User: A tyrosine on a helix, next to a histidine, marks this site on a bacterial cold shock domain-containing protein. The binder is an antibody Fv, numbered sequentially along each chain.

Target: MATSTIRTRGVVKWYDPRKGYGFITRQGAPQVFLHYSKLKSDFVPDIKAGDEVEFLCEQTGKGPVAHNVKLIHH

Starting design: VH: QVQLVQSGAEVKKPGSSVKVSCKASGYIFTSARISWVRQAPGQGLEWIGGIFTNSGAANYNAKFQGRVTITVDKSTTTAYMELSSLRSEDTAVYFCARHRFDDDDGGADVWGQGTTVTVSS VL: DIQMTQSPSSLSASVGDRVTITCKASQSVFDFLAWYQQKPGKAPKFLIYADGYRGSGVPDRFSGSGSGTDFTLTISSLQPEDFATYFCQQYFLTFPTFGQGTKLEIK

Here is the predicted structure of the unmutated complex.
Amino acid sequence: MATSTIRTRGVVKWYDPRKGYGFITRQGAPQVFLHYSKLKSDFVPDIKAGDEVEFLCEQTGKGPVAHNVKLIHH
Amino acid sequence: QVQLVQSGAEVKKPGSSVKVSCKASGYIFTSARISWVRQAPGQGLEWIGGIFTNSGAANYNAKFQGRVTITVDKSTTTAYMELSSLRSEDTAVYFCARHRFDDDDGGADVWGQGTTVTVSS
Amino acid sequence: DIQMTQSPSSLSASVGDRVTITCKASQSVFDFLAWYQQKPGKAPKFLIYADGYRGSGVPDRFSGSGSGTDFTLTISSLQPEDFATYFCQQYFLTFPTFGQGTKLEIK
């Protein structure tokens, strides 16, 4: 599976802070799995639905997974 | 060098409280989560709770909900765990541990030396 | 809560043996699993993630594998310093849980 070297953008569809995961939507592309361990720690408790994020995308057998996730406007 | 240094051993009576400190150094304190884990003599590891050091948001093992409070002081880069209404079953070594969220890591990569808390009647 | 069950609870092996320890989760934790080593009287030490990524200074005789609910830690050639208790931990939820531990005794 390949991880892109190009950062992409998406919008947090939902994120459950008690469970620590959620999904990111992208226009014209499959949604991306978001796990709290892939967030920069400065942003973990602030992340919520509607937030715009940038990330590196890894394609896995279970679908795309976000890495190095940063909030764009926080 | 990343370090977590904990306060010294405590001997407590049942019904009292204990507050253990965990001084972090060698990294940006707000870049990680701190958890507390205990180990009773001869037993396994039991997660007590954790705190995101940037926001102060904490969560707890339901077993300890109502008796434990985890806090941080960003100015001294120190985390605290206070356990109240102590019982003999709370006798254990209490560890703090850092969970790094730097890109792909979520495991506890650095541990404090442990603080022995003895609750004796 | 996600419960983690390790097998075996203890084992004895000789220097040079290949040792396998397993960890089973009560529900999928995907690959968000870590292994720790603890020697008597010491704090636990991070070893390796389920995907095989080793902690700093961890010898390459330690390997990790698995995803979903079933995970394996393997020591390819057991050394005397590997006498310890080994724990798995899921970090899929922000409420992580540990396996009960596997005590490895060197013959």
């Amino acid at each position: 599976m390949a991880t892109s070297t190009i950062r992409t953008r998406g919008v947090v569809k939902w994120y459950d802070p008690r469970k620590g995961y959620g999904f990111i939507t992208r226009q014209g592309a499959p949604q991306v799995f978001l796990h709290y361990s892939k967030l920069k720690s400065d942003f973990v408790p602030d992340i919520k639905a509607g937030d715009e994020v940038e990330f590196l995308c890894e394609q896995t057998g279970k679908g795309p997974v976000a890495h190095n996730v940063k909030l764009i406007h926080h | 060098q990343v370090q977590l240094v904990q306060s010294g051993a405590e001997v407590k009576k049942p019904g009292s409280s204990v507050k253990v400190s965990c001084k972090a150094s060698g990294y940006i304190f707000t870049s990680a989560r701190i958890s507390w884990v205990r180990q009773a003599p001869g037993q396994g590891l039991e997660w007590i709770g954790g705190i995101f050091t940037n926001s102060g948001a904490a969560n707890y093992n339901a077993k300890f909900q109502g008796r434990v409070t985890i806090t941080v002081d960003k100015s001294t880069t120190t985390a605290y765990m206070e356990l109240s209404s102590l019982r003999s079953e709370d006798t254990a070594v209490y560890f703090c541990a850092r969970h790094r969220f730097d890109d792909d890591d979520g495991g506890a990569d650095v541990w404090g030396q442990g603080t022995t808390v003895t609750v004796s009647s | 809560d996600i419960q983690m069950t390790q097998s075996p609870s203890s084992l004895s092996a000789s220097v040079g043996d290949r040792v396998t320890i397993t960890c089973k989760a009560s529900q999928s934790v995907f690959d968000f699993l870590a292994w720790y080593q603890q020697k008597p009287g010491k704090a636990p030490k991070f070893l390796i993630y389920a995907d095989g990524y080793r902690g700093s200074g961890v010898p390459d005789r330690f390997s990790g594998s698995g995803s979903g609910t079933d995970f394996t830690l393997t020591i390819s050639s057991l050394q005397p310093e590997d006498f310890a208790t080994y724990f798995c931990q899921q970090y899929f939820l922000t409420f992580p849980t540990f396996g009960q531990g596997t005590k490895l005794e060197i013959k």

What kind of evidence is there?

Advisor: All structures and binding outcomes here are computational estimates, and none has been measured. Each variant is built on the best design so far and compared with it.

User: What about heavy-chain S55T/D104E with light-chain T94R? S55 grazes target P45, D104 salt-bridges target K38, and T94 hydrogen-bonds to the backbone of target R18 and K19 while resting on Y36.

Advisor: Predicted binding is about the same. The pose shifts: heavy-chain E104 keeps the bridge and adds bonds to target S37 and H67, while light-chain R94 trades threonine's contacts for a bond to target Y21. Gains and losses may cancel.

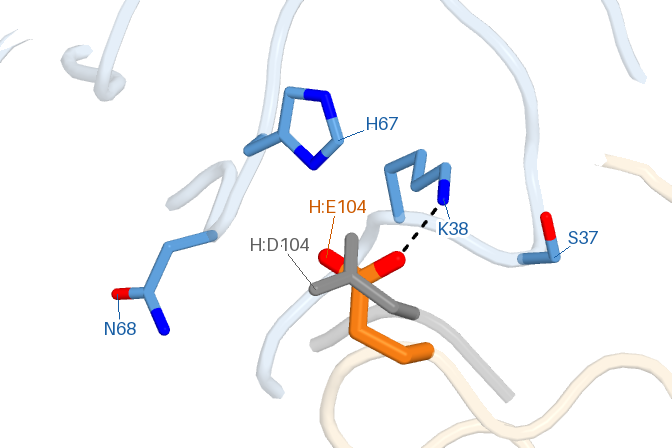
Heavy-chain D104E is shown with target S37, K38 and H67, the old side chain gray, the new orange and the target blue. Each close-up shows one of several predicted models, with close polar atoms joined by dashes; the text counts only contacts that most of the models share.

User: And heavy-chain N54R/D103S? N54 lies against target D42 and bonds to its backbone; D103 touches target N68.

Advisor: The prediction hardly moves. Arginine still meets target D42, without the hydrogen bond, and serine only brushes target S37. Neither lost contact seems essential in this pose.

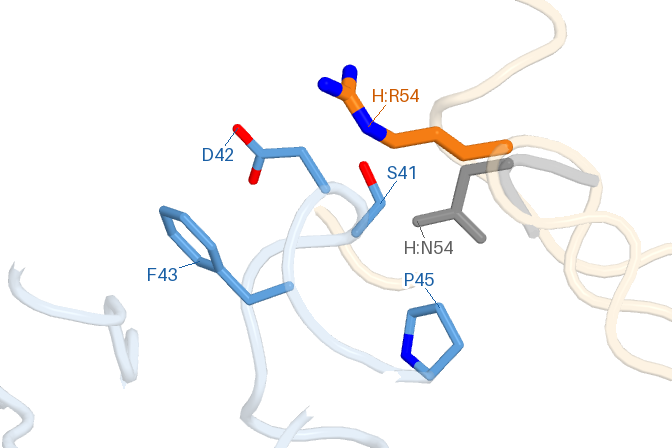
Heavy-chain N54R appears beside target S41, D42 and P45.

User: Heavy-chain A57 grazes target P45, and light-chain F30 rests on target K62. What follows from A57G/F30D?

Advisor: A large predicted loss, with no reliable pose. Aspartate removes a broad nonpolar surface and glycine may loosen its loop, so either could be responsible.

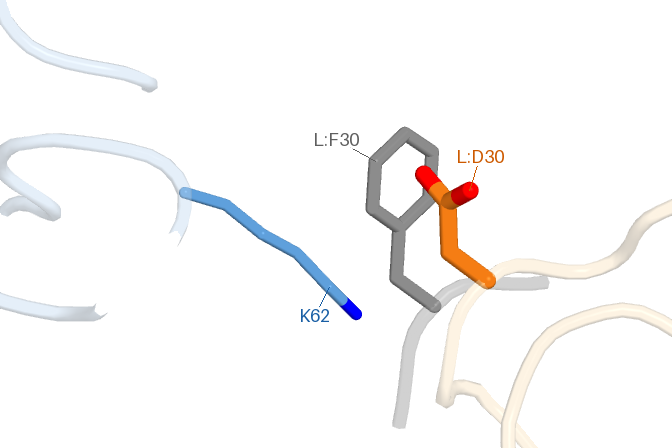
Light-chain F30D is overlaid on the earlier pose near target K62.

User: Consider heavy-chain D105K with light-chain Y91I/L93D. D105 brushes target S37, Y91 contacts that serine, and L93 lies against target K19 and Y21. Both light-chain backbones bond to target Y36, Y91's also to target H35.

Advisor: This variant is predicted to bind more weakly. Its placement is uncertain, so contacts cannot separate the effects of the two charge changes and the lost ring.

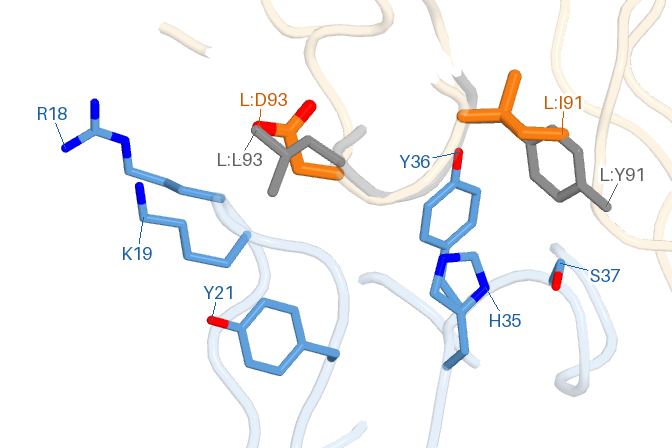
Light-chain Y91I/L93D is drawn with target K19, Y21, H35 and Y36.

User: What of heavy-chain A32S with light-chain Y91F? A32's backbone bonds to target S41, and Y91's to target H35 and Y36.

Advisor: There is no clear predicted change. Heavy-chain S32 has no stable contact, but light-chain F91 keeps both backbone bonds, suggesting that the tyrosine hydroxyl is dispensable.

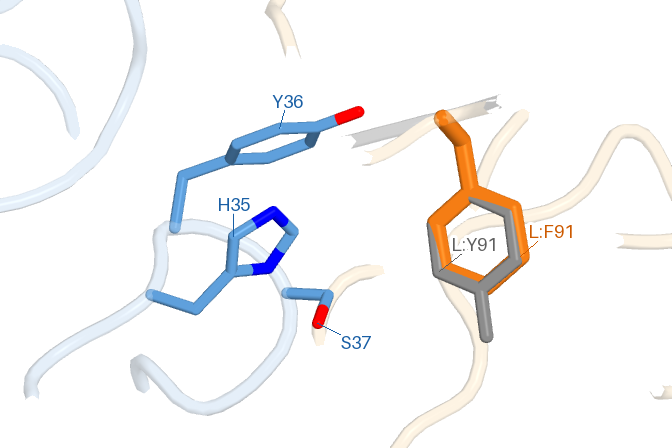
Light-chain Y91F sits beside target H35, Y36 and S37.

User: And light-chain F32E/Y91H? F32 lies against target F33 and H35, while Y91 has those backbone bonds and touches target S37.

Advisor: It is predicted to bind much more weakly, so the starting design stays. No dependable pose emerges, though putting a charge against the target's aromatic rings is plausibly costly.

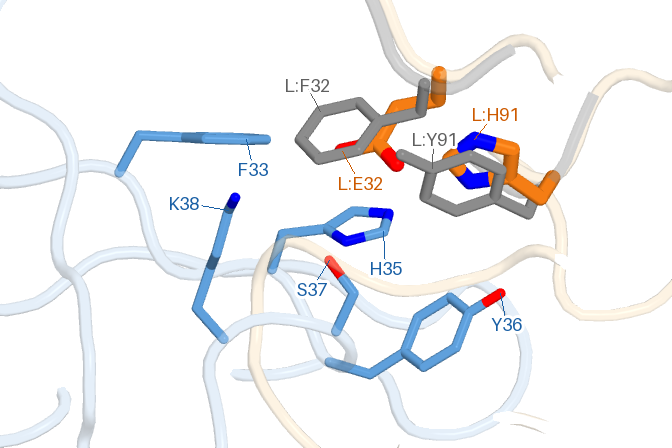
Light-chain F32E/Y91H is overlaid on the earlier pose with target F33, H35, Y36 and S37.

User: How does light-chain F30L/F32Y fare? F30 touches target K62, while F32 covers target F33 and H35.

Advisor: It gives a predicted gain and becomes the best design so far. Light-chain Y32 keeps both ring contacts, and L30 now joins it on target F33. Leucine may fit this aromatic patch on the strands better, though the two replacements share the credit.

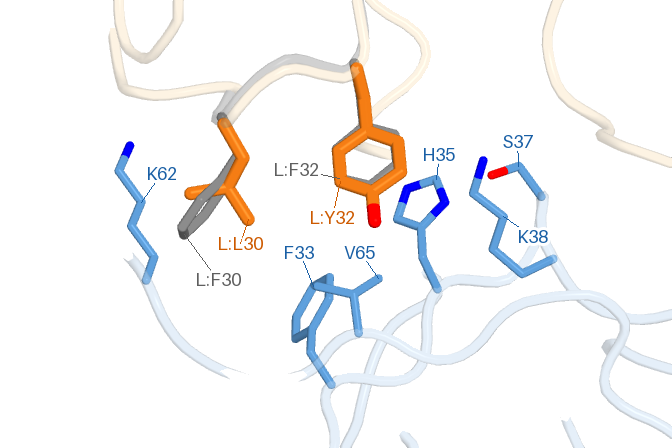
Light-chain F30L/F32Y is shown with target F33, H35 and K62.

User: Now heavy-chain F101 only skims target K40 and S41, and heavy-chain D102 has no lasting contact. Light-chain Y91 still bonds to target H35 and Y36. What about heavy-chain F101L/D102G with light-chain Y91T?

Advisor: The variant is predicted to bind more tightly, and all three replacements carry forward. Heavy-chain G102 makes backbone-to-backbone hydrogen bonds with target S37, L39 and N68. Heavy-chain L101 settles on target S37, heavy-chain F52 reaches target Y36, and light-chain T91 preserves its backbone bonds. Having no side chain, glycine probably lets the loop approach the target's main chain, although its contribution is not isolated here.

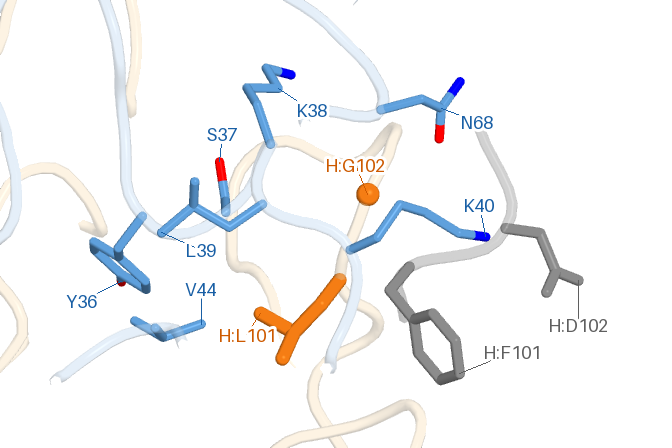
Heavy-chain F101L/D102G appears near target S37, L39 and N68, with the old binder overlaid on the new pose.

User: And light-chain Y32N/T91W? Y32 covers target F33 and H35; T91 bonds to target H35 and Y36.

Advisor: The predicted loss is large. Asparagine bonds to target H35 but gives up the ring packing. Tryptophan presses against target H35 and S37, while heavy-chain L101 and D104 lose their hold on that serine. The bulky indole may crowd out the heavy-chain loop.

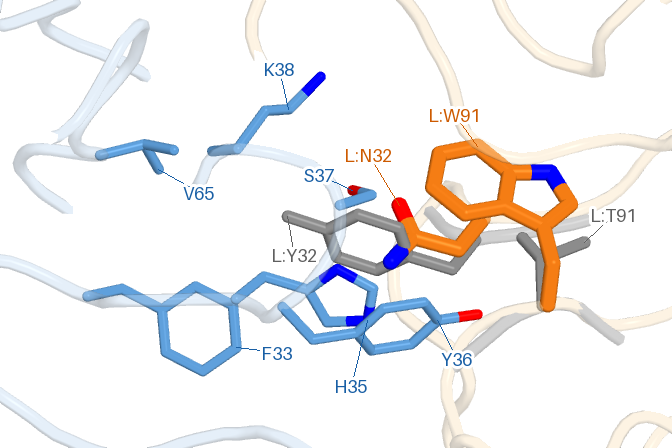
Light-chain Y32N/T91W is drawn with target F33, H35, Y36 and S37.

User: What happens with heavy-chain A57V/G102T and light-chain F95R? A57 has no stable contact, G102 has its backbone pairing, and F95 grazes target R18.

Advisor: Predicted binding drops sharply. Valine reaches target P45 and threonine meets target K40, but of glycine's bonds only the one to target S37 survives. The new arginine also sits near target R18. Lost pairing and repulsion between positive charges could both contribute.

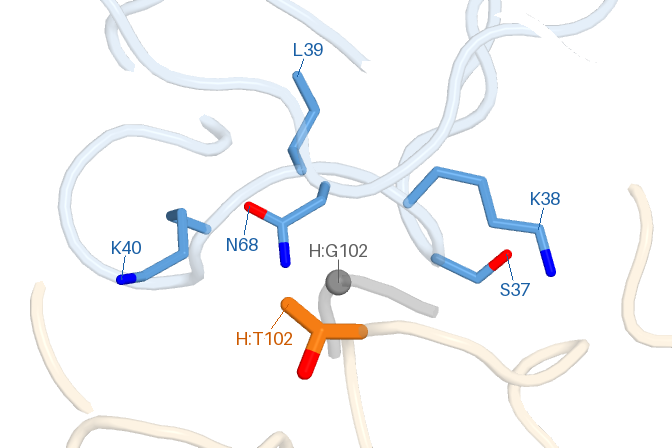
Heavy-chain G102T sits beside target S37, L39, K40 and N68.

User: Neither heavy-chain H99 nor light-chain P96 touches the target consistently. What does H99Q/P96S do?

Advisor: It brings a predicted gain, and both replacements join the best design so far. Heavy-chain Q99 merely brushes target Y36, and light-chain S96 makes no lasting contact. The contacts do not explain the result; an effect on loop shape is possible.

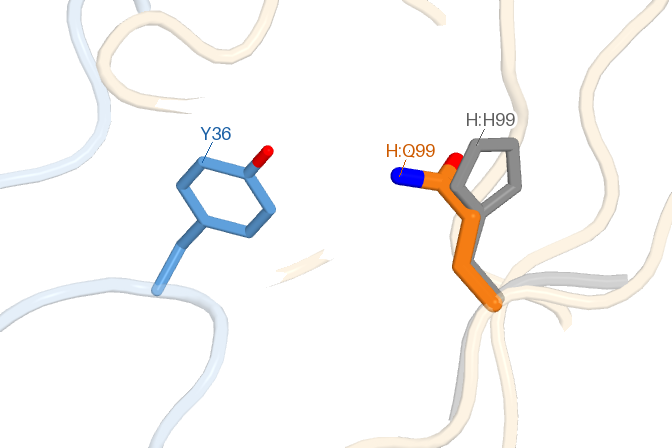
Heavy-chain H99Q appears with target Y36.

User: How about heavy-chain T30R with light-chain D31Y? T30's backbone bonds to target S41, and D31 skims target K62.

Advisor: The prediction is essentially level, so neither is kept. Arginine retains the backbone bond and leans on target D42, while tyrosine only grazes target E58 and V65. Both positions seem to have room for larger side chains.

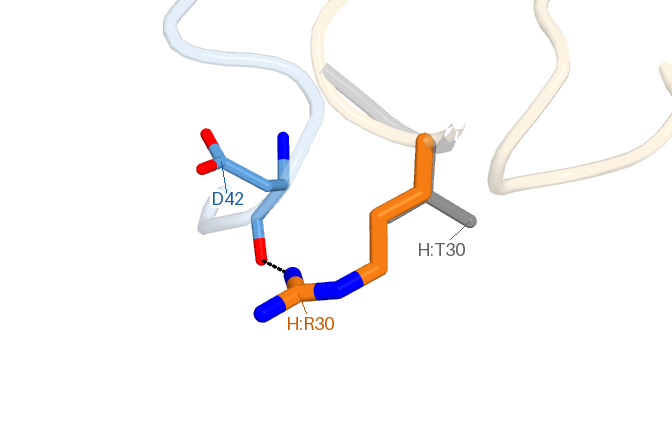
Heavy-chain T30R is shown near target D42.

User: Heavy-chain D105 now salt-bridges target K38, and light-chain L93 rests on target K19. What follows from D105I/L93D?

Advisor: A large predicted loss. Isoleucine forfeits the bridge, aspartate scarcely reaches target K19, and heavy-chain G102 loses its bond to target N68. Both variants containing light-chain L93D fare poorly, perhaps because leucine suits the lysine's nonpolar stem, but both also replace heavy-chain D105.

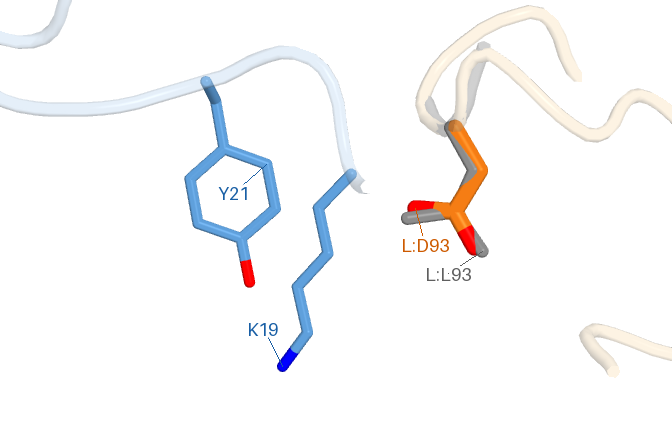
Light-chain L93D is drawn beside target K19 and Y21.

User: Consider heavy-chain G102E with light-chain D31Y/Y32F. G102 pairs with target S37, L39 and N68, D31 skims target K62, and Y32 covers target F33 and H35.

Advisor: This variant is predicted to bind far more weakly. Phenylalanine keeps the ring contacts, and the new tyrosine bonds to target E58. Glutamate lies against target K40 but loses the pairing with target L39 and N68, making it the likeliest cause.

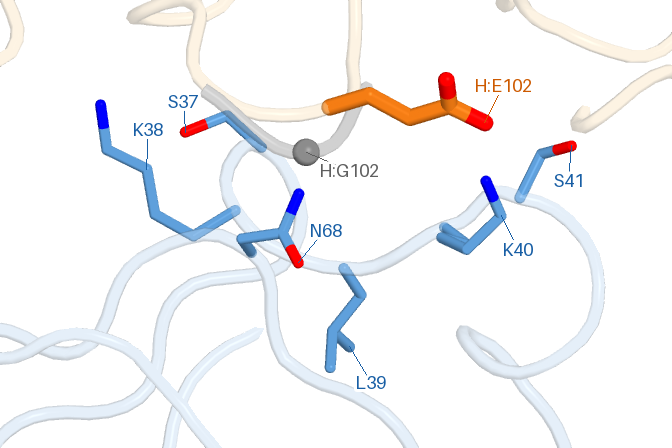
Heavy-chain G102E appears among target S37, L39, K40 and N68.

User: And heavy-chain F52L/G102N? F52 rests on target Y36, and G102 has the same pairing.

Advisor: Again the predicted loss is large. Leucine shifts to target V44 and P45, while asparagine exchanges glycine's bonds for one to the backbone of target S41. The added side chain may displace the loop, and losing the ring could compound that.

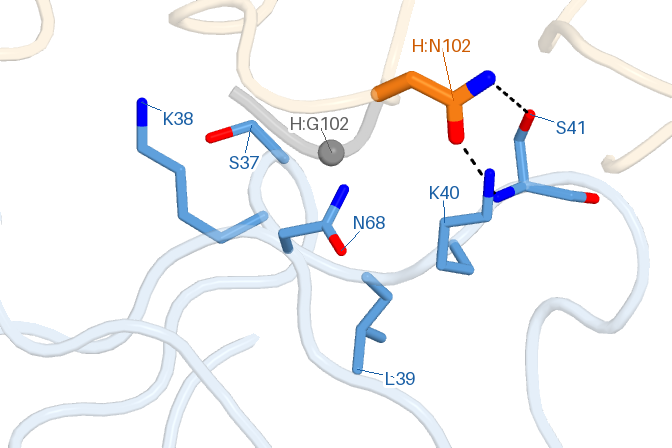
Heavy-chain G102N is shown with target S37, L39, S41 and N68.

User: What of heavy-chain A32I with light-chain L93W? A32 now just brushes target S41, and L93 contacts target K19.

Advisor: The result is a predicted loss. Isoleucine still only brushes target S41, while tryptophan touches target K19 and Y21 and makes a backbone bond to target Y36. These added contacts leave the loss unexplained, though either larger residue might strain its surroundings.

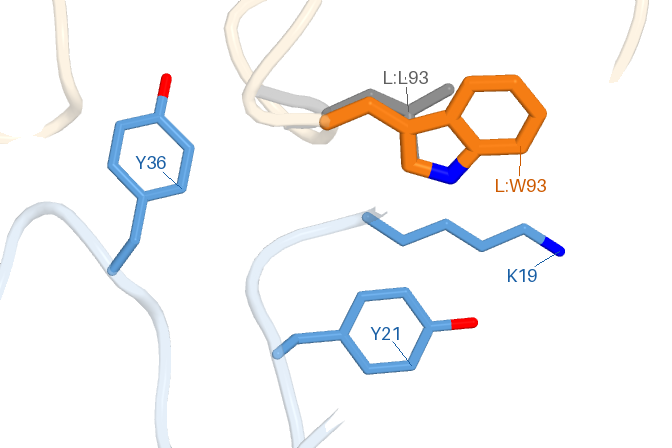
Light-chain L93W sits near target K19, Y21 and Y36.

User: How does heavy-chain D105Q with light-chain T91M fare? D105 bridges to target K38, and T91 bonds to target H35 and Y36.

Advisor: It is predicted to bind much more weakly, with no trustworthy pose. Neutral glutamine cannot form the salt bridge and methionine may fit poorly, but their effects cannot be separated.

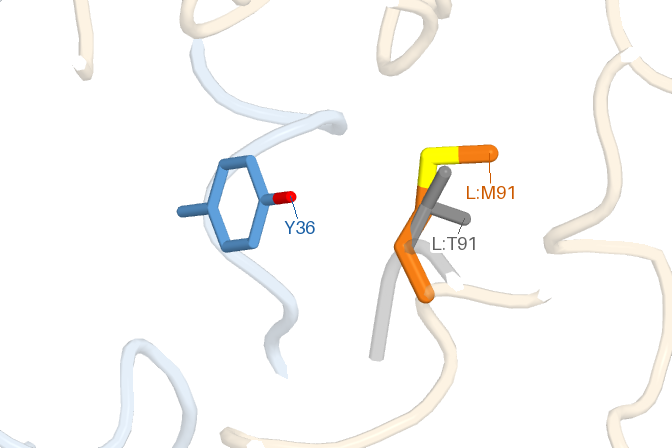
Light-chain T91M is drawn with target Y36.

User: And heavy-chain T30N/G102D? T30's backbone bonds to target S41, and G102's to target S37, L39 and N68.

Advisor: That gives a large predicted loss. Asparagine only grazes target S41. Aspartate touches target K40 and bonds to S41, but glycine's pairing disappears, and heavy-chain L101 leaves target S37. The new bonds apparently cannot compensate for the close backbone fit.

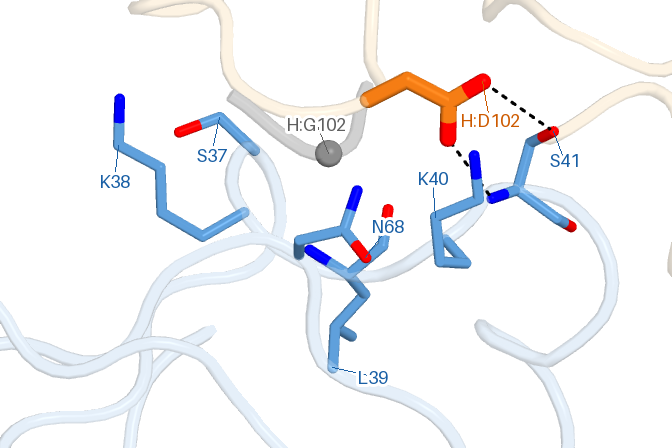
Heavy-chain G102D appears beside target S37, L39, K40 and S41.

User: Which design is best overall?

Advisor: The one carrying heavy-chain H99Q/F101L/D102G and light-chain F30L/F32Y/Y91T/P96S. It is predicted to bind far more tightly than the start, with a confidently modelled interface.

Final design: VH: QVQLVQSGAEVKKPGSSVKVSCKASGYIFTSARISWVRQAPGQGLEWIGGIFTNSGAANYNAKFQGRVTITVDKSTTTAYMELSSLRSEDTAVYFCARQRLGDDDGGADVWGQGTTVTVSS VL: DIQMTQSPSSLSASVGDRVTITCKASQSVLDYLAWYQQKPGKAPKFLIYADGYRGSGVPDRFSGSGSGTDFTLTISSLQPEDFATYFCQQTFLTFSTFGQGTKLEIK

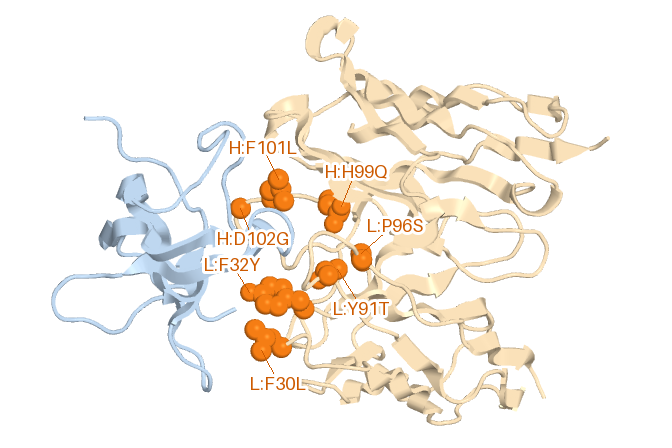
The final complex shows the target pale blue and the binder pale orange, with side chains that differ from the start as orange spheres.

User: What does this target want from a binder?

Advisor: The predictions favor a close backbone fit around the target's helix. Glycine at heavy-chain 102 pairs with target S37, L39 and N68, and every variant replacing it, whether with threonine, glutamate, asparagine or aspartate, shows a large predicted loss, though always alongside other replacements. Nearby, heavy-chain L101 rests on target S37, heavy-chain D103 bonds to target H67, and heavy-chain D105 supplies a negative charge for target K38.

The target's exposed rings favor aromatic or nonpolar partners: light-chain L30 and Y32 on target F33, light-chain Y32 and F92 on target H35, and heavy-chain F52 on target Y36. Light-chain T91 and T94 provide hydrogen bonds with little bulk, and leucine at light-chain 93 suits target K19.

The predictions argue against a side chain at heavy-chain 102, losing the acid at heavy-chain 105, and removing the ring at light-chain 32. More tentatively, they disfavor tryptophan or methionine at light-chain 91, aspartate or tryptophan at light-chain 93, and a positive charge beside target R18.